Fitting a minibinder to a replication initiation factor domain

An exposed β-strand poses a chemical problem: its backbone needs hydrogen-bond partners, while the greasy and charged side chains around it need matching neighbors. Here that surface belongs to a replication initiation factor domain-containing protein from Gammaproteobacteria, and the 87-residue binder meets it with a strand and several helices. All structures and binding effects below are computed, and none has been measured.

Target sequence: MDYHVTRADACVDWVEEGLFDSLSAHLIAYAKDNGISINQQGDWARGQARTLYLGSPQSPVRICLYEKGYEQGGGAPLDWTRLEVRVKPK

Starting binder: RATLRRRPDGTIRIHLTGGPPEAFDEALEEFEDEPVARRLIRVNARVPRAILYDYARSQSPDEDAARAEYRRLSSDPKVFSDIFPER

Here is the predicted structure of the unmutated complex.
Amino acid sequence: MDYHVTRADACVDWVEEGLFDSLSAHLIAYAKDNGISINQQGDWARGQARTLYLGSPQSPVRICLYEKGYEQGGGAPLDWTRLEVRVKPK
Amino acid sequence: RATLRRRPDGTIRIHLTGGPPEAFDEALEEFEDEPVARRLIRVNARVPRAILYDYARSQSPDEDAARAEYRRLSSDPKVFSDIFPER
């Protein structure tokens, strides 16, 4: 009955033009103000298929914001933003 | 609404669609005997909502507008396909 939990992830999803831009800008500012590490992947110059990480991969709490539609493919909305909070034991 | 799904790799996936923190109580019954899982789920119930409220407040001129924006951001359940990706 004891399930070995390695991670718990909370996801919030939106299909909304411009949301990734405004939310990512807010999170980047927050991270800078609080000394939280930032990693940006994808095409930030063209605003496509972007991923924002706050916190290191080893952090007990890590925040990930990304344009899920590009990853999903198959006609998925390109203005699909996913906020993901990853919480590890310890 | 919050829905919780167990994945084979030990990951618990939580999809948040809005609602107060106590909305997890029914979902947590599934993890009654799993204290580590329950602790992580409770953190995950609060942290994304705190992030969203902080963002909503930054976009709003006052607390009433912030609460309205937060409710708007929390009530859009349009795509929850991560557990069932397109094939």

Replacements are always in the binder. Each mutant is made from, and compared with, the best design so far, called the incumbent.

Would F80L hurt how this binder sticks to the target? The binder's F80, in its fourth helix, rests on target D13. No, the prediction shows no real effect. Leucine reaches target V15 and W80 instead, apparently an even trade, and the starting design remains the incumbent.

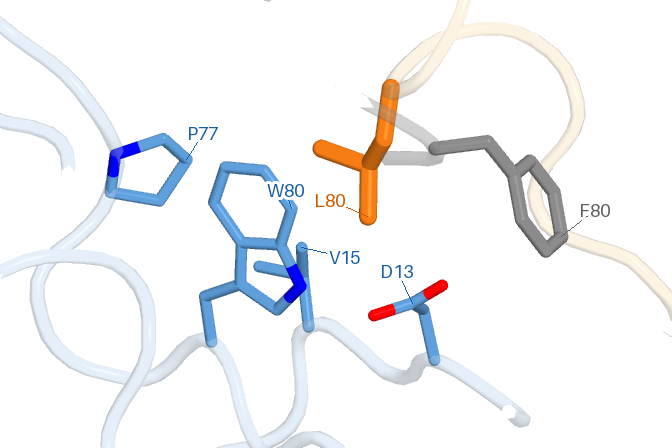
F80L near target D13, V15, P77 and W80, with the old side chain gray, the new one orange and target residues blue. The close-ups each come from a single predicted structure, whose polar contacts are dashed; the description keeps to bonds found in a majority of the models.

Can I order R6F+L16R+V43F+D82N without worrying about losing binding? The binder's R6 touches target Y3, strand residue L16 lies against target A10 and V12, helical V43 meets target V87, and D82 has no steady partner. No, predicted binding drops sharply. Both phenylalanines add contacts, but R16 keeps only its backbone pairing with target C11. Putting charge on a nonpolar patch is a plausible cause, though not an isolated one.

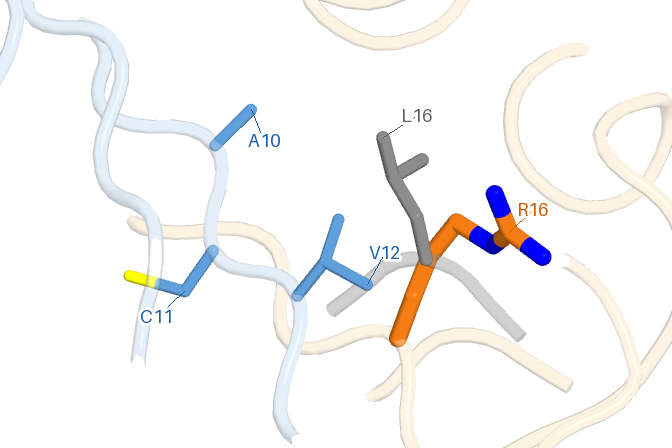
L16R beside target A10, C11 and V12.

Is binding worse or better with R7K+L16R+A37S+D54V? Besides L16's strand contacts, the binder's D54 hydrogen-bonds to target H26, while its R7 and A37 only graze target Y3 and V5. Much worse, by prediction, and no reliable complex emerges. L16R is again a suspect, but so is valine's inability to hydrogen-bond with the histidine.

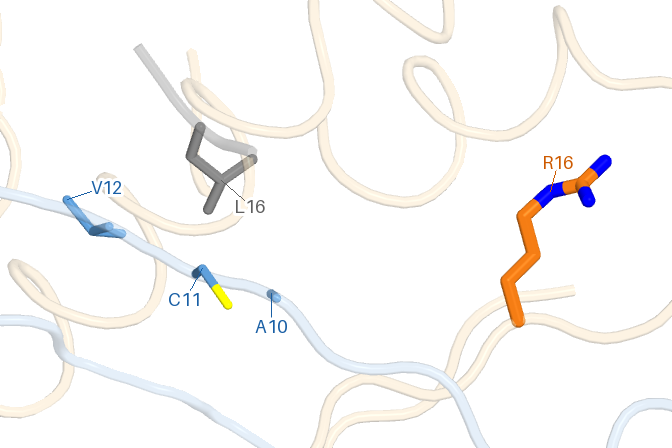
L16R laid onto the incumbent's pose, with target A10, C11 and V12.

Does G10S+I12T+Y55P+F80Y weaken the interaction? The binder's G10 and I12 pair with the target backbone at T6, R7 and D9, and I12 also covers target V5 and A8. Binder Y55 lies across target L19, S22, L23 and H26, and F80 meets target D13. Yes, the modelled interaction weakens greatly, leaving the binder's placement uncertain. Proline removes a broad ring contact and may disrupt the second helix, although the strand replacements could also be responsible.

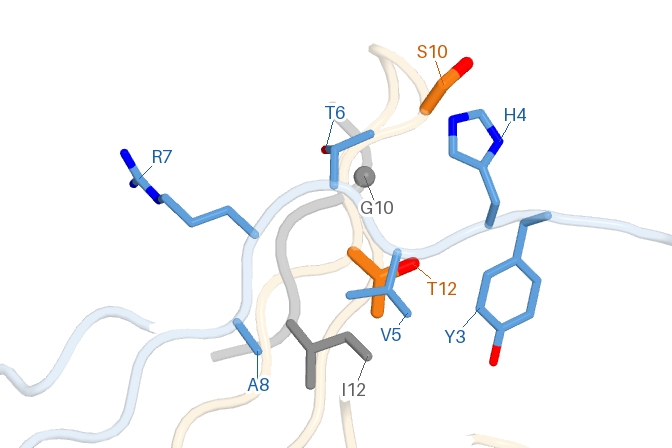
I12T and G10S alongside target Y3 through A8.

Is V36E+V43F+L73E+E86D harmful or helpful? The binder's V36 and V43 touch target P89 and V87; its L73 leans on target W14 and makes a backbone hydrogen bond to it; E86 has no steady partner. Very harmful, the prediction suggests. The binder shifts, E73 loses the tryptophan and E36 scarcely reaches the proline, while F43 still meets target V87. Carboxylates probably suit these nonpolar spots poorly, but the replacements cannot be separated here.

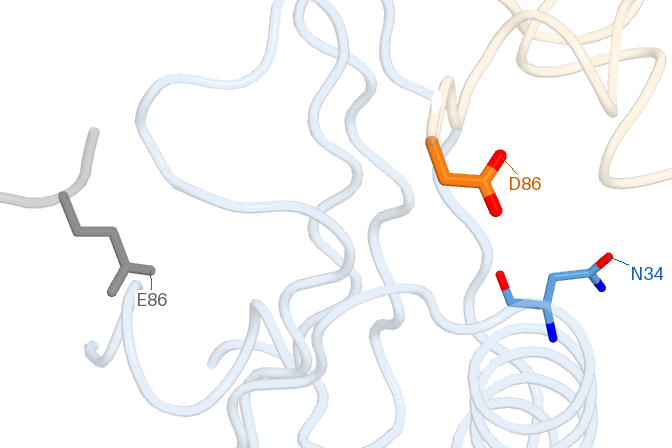
E86D with target N34, the old binder laid onto the new pose.

Would D33G+Y55K+F80Y+E86Q hurt how the binder sticks? Binder Y55 covers the target's helix and hydrogen-bonds to its S22, F80 meets target D13, and the loop residues D33 and E86 touch little or nothing. Yes, it is predicted to hurt badly, with no trustworthy arrangement found. Lysine would bring charge to the target's leucines in place of a flat ring, which may explain part of the loss.

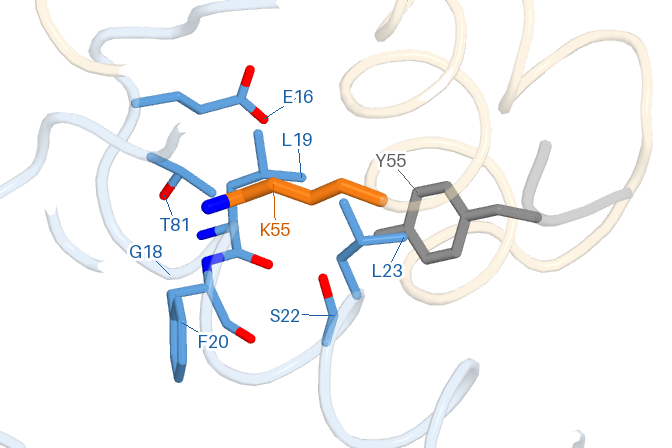
Y55K laid onto the incumbent's pose, near target L19, S22 and L23.

Can I order D76I without risking binding? The binder's D76 sits in a loop with no lasting target contact. Yes, predicted binding holds steady. Isoleucine reaches target W14, but binder F80 loses target D13, so gain and loss may cancel. The incumbent stays.

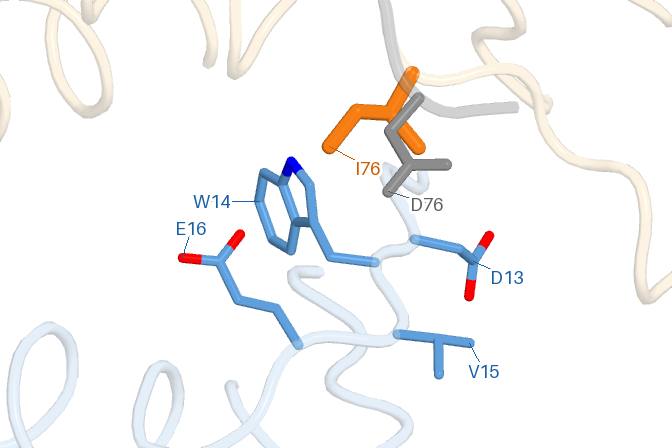
D76I near target D13, W14, V15 and E16.

Is binding worse or better with E86D? The binder's E86, near its C-terminus, has no steady partner. Neither; computed binding is about unchanged. The aspartate forms a salt bridge with target R82, perhaps too exposed to water to add much. It is not kept, and it now looks an unlikely cause of the earlier loss with V36E+V43F+L73E+E86D.

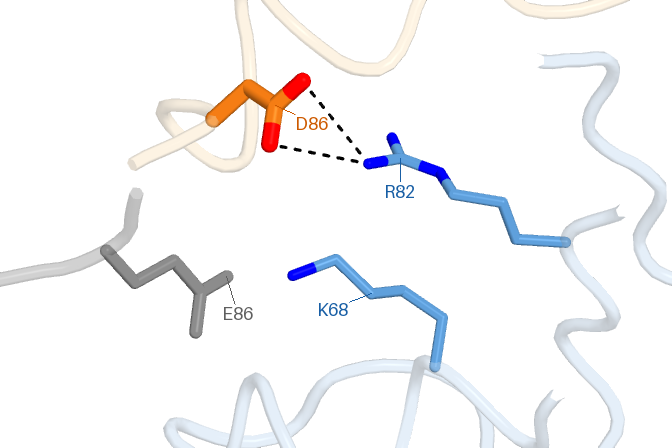
E86D near target K68 and R82, the old binder laid onto the new pose.

Does S81P weaken the interaction? The binder's S81, in the fourth helix, makes no regular contact. No, the modelled interaction is essentially unaffected. Proline touches target W80 and binder R87 reaches target E71, but these additions bring no clear benefit, and the incumbent stands.

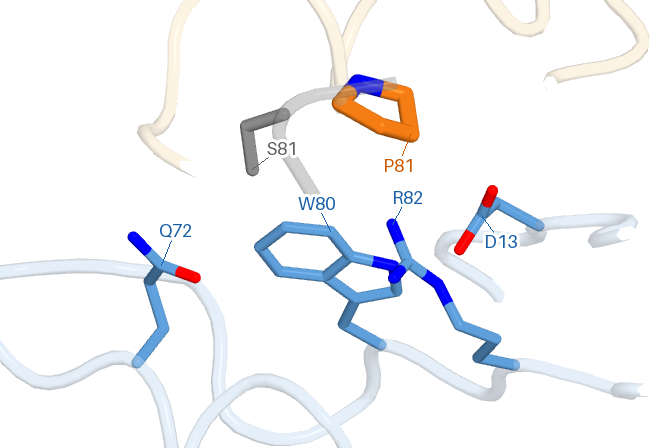
S81P near target D13, Q72, W80 and R82.

Is L73Y harmful or helpful? The binder's L73, in the third helix, has both side-chain contact and a backbone hydrogen bond with target W14. Harmful, according to the prediction. Tyrosine touches target W14 and also L19, yet the hydrogen bond disappears. The larger ring may fit less comfortably despite reaching farther.

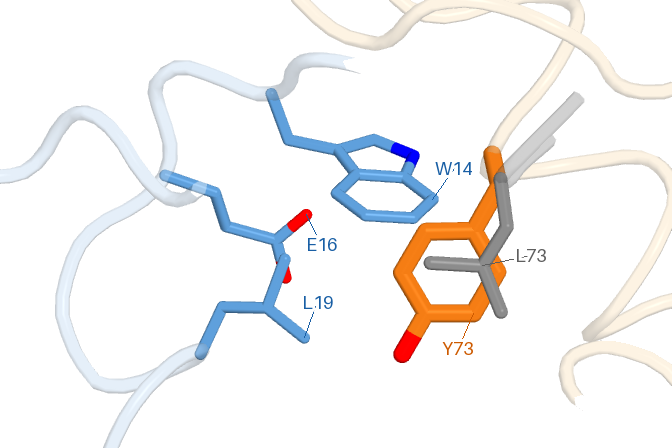
L73Y near target W14, E16 and L19.

Would N44K+D54E+Y55D+E86Q hurt how the binder sticks? Binder N44 hydrogen-bonds to the backbone of target A8 and nestles among target A8, A10 and V87. Binder D54 and Y55 hold the target's helix, while E86 is unengaged. Yes, the predicted loss is large, and no dependable complex forms. New charges at binder positions 44 and 55 would face largely nonpolar surroundings, and either could be responsible.

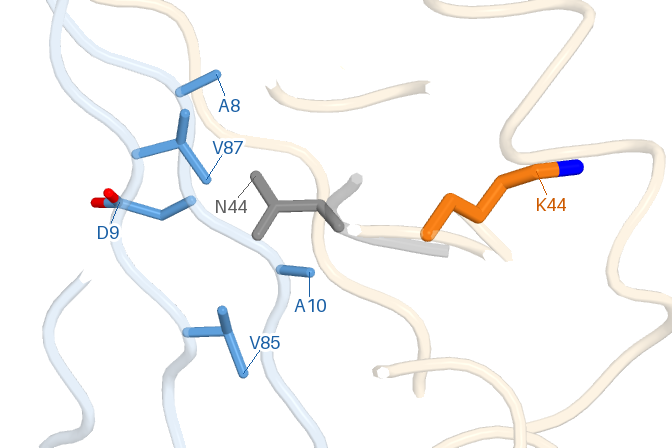
N44K near target A8, D9, A10, V85 and V87.

Can I order L52Q without losing binding? The binder's L52, in the second helix, rests against target W14. Yes, binding is expected to stay about level. Glutamine keeps that contact and adds target V12, while small contacts elsewhere come and go. This position seems to tolerate a neutral polar group, but the incumbent is retained.

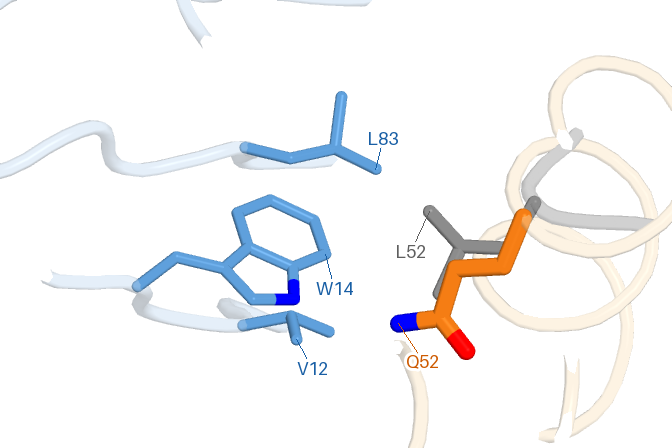
L52Q near target V12, W14 and L83.

Is binding worse or better with I14L+H15Y+P20L+F80L? The binder's I14 pairs with target D9 and C11 and touches A10, while its H15 brushes target C11, D13 and R82. Binder P20 has no steady contact, and F80 meets target D13. Much better, by prediction, making this the new incumbent. L14 preserves the backbone pairing, Y15 settles against target C11 and R82, L20 grazes target V12, and L80 meets target V15 and W80. Binder F24 now reaches target A10 too. Fuller packing around the paired strands may be the reason, though no single replacement can claim it, and F80L alone was neutral.

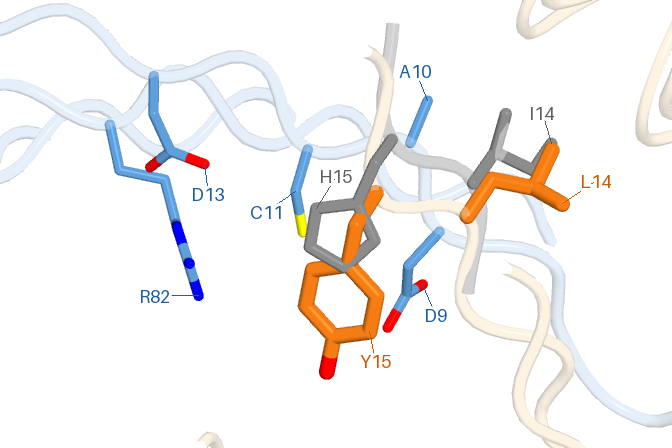
I14L and H15Y near target D9, A10, C11, D13 and R82.

Does N44D weaken the interaction? In the incumbent, N44 hydrogen-bonds to the backbone of target A8 and touches target A10 and V87. Yes, the computed interaction weakens severely. Aspartate keeps the packing but loses the hydrogen bond. Similar in shape, it lacks the amide's donor group and probably buries an unsatisfied charge. The earlier N44K mutant also fits a preference for a neutral side chain here.

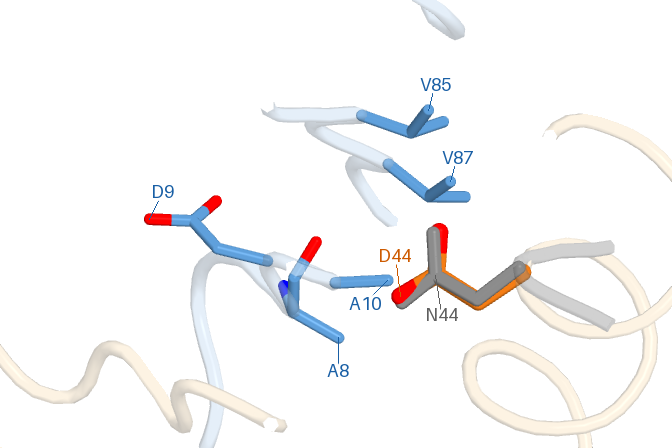
N44D near target A8, D9, A10, V85 and V87.

Is R7H+E34P+L73F+E86Q harmful or helpful? The binder's R7 makes a backbone hydrogen bond to target Y3, E34 skims target V5, L73 holds target W14, and E86 now forms a salt bridge with target R82. Strongly harmful, as modelled. H7 loses the hydrogen bond, P34 loses contact, and Q86 gives up the salt bridge. F73 keeps its bond to target W14 and reaches L19. The lost polar contacts could matter, as could the bulk at position 73.

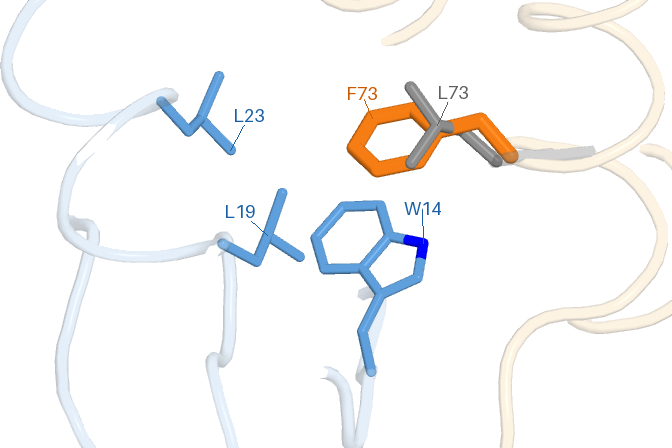
L73F near target W14, L19 and L23.

Would D76I hurt how the present incumbent sticks? Its loop residue D76 still has no steady partner. No, it is predicted to help, and the mutant becomes the incumbent. Isoleucine now spans target V12, D13 and W14, whereas in the starting design it reached only W14. The intervening replacements, perhaps the nearby F80L, may let it seat more fully.

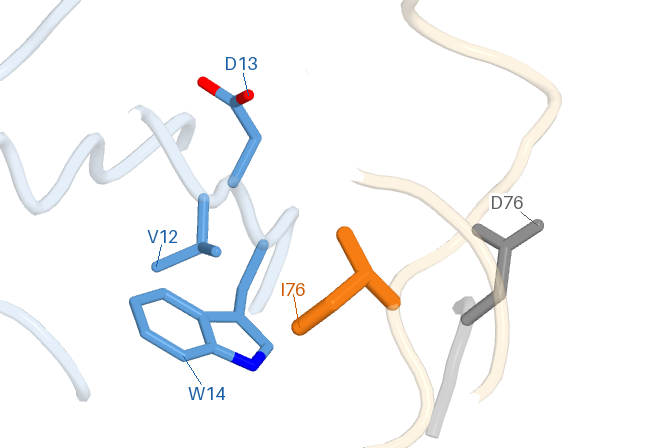
D76I near target V12, D13 and W14.

The best design overall carries I14L+H15Y+P20L+D76I+F80L. It is predicted to bind far better than the start, with a confidently modelled interface.

Final binder: RATLRRRPDGTIRLYLTGGLPEAFDEALEEFEDEPVARRLIRVNARVPRAILYDYARSQSPDEDAARAEYRRLSSIPKVLSDIFPER

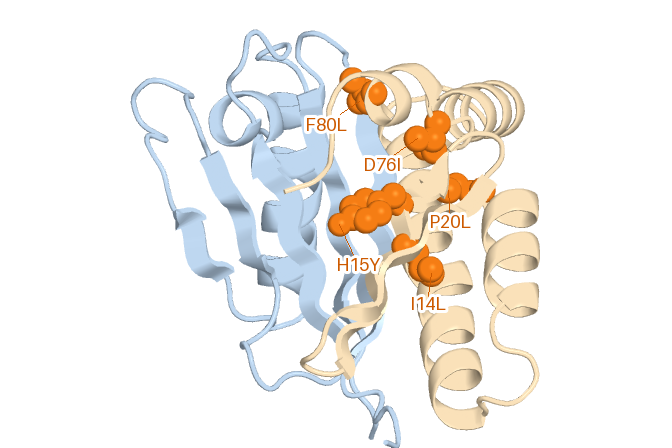
The final complex, with the target pale blue, the binder pale orange and side chains that differ from the start as orange spheres.

For this target, the predictions favor a binder strand, positions 10 to 16, paired with the target backbone from T6 to C11 and flanked by nonpolar packing. The clearest side-chain preference is the neutral amide of binder N44, bonded to target A8. Around target V12 and W14 they favor aliphatic residues: leucine at binder position 73 and, in the improved design, isoleucine at 76. On evidence from combined replacements only, they also favor leucine at 16, tyrosine at 55 against the target's helix, and the set of L14, Y15, L20 and L80. They disfavor aspartate at 44 and tyrosine at 73 and, less certainly, charge at 16, 36, 55 or 73 and proline at 55. Extra contacts at the margins, as from binder positions 81 and 86, bring little predicted gain on their own.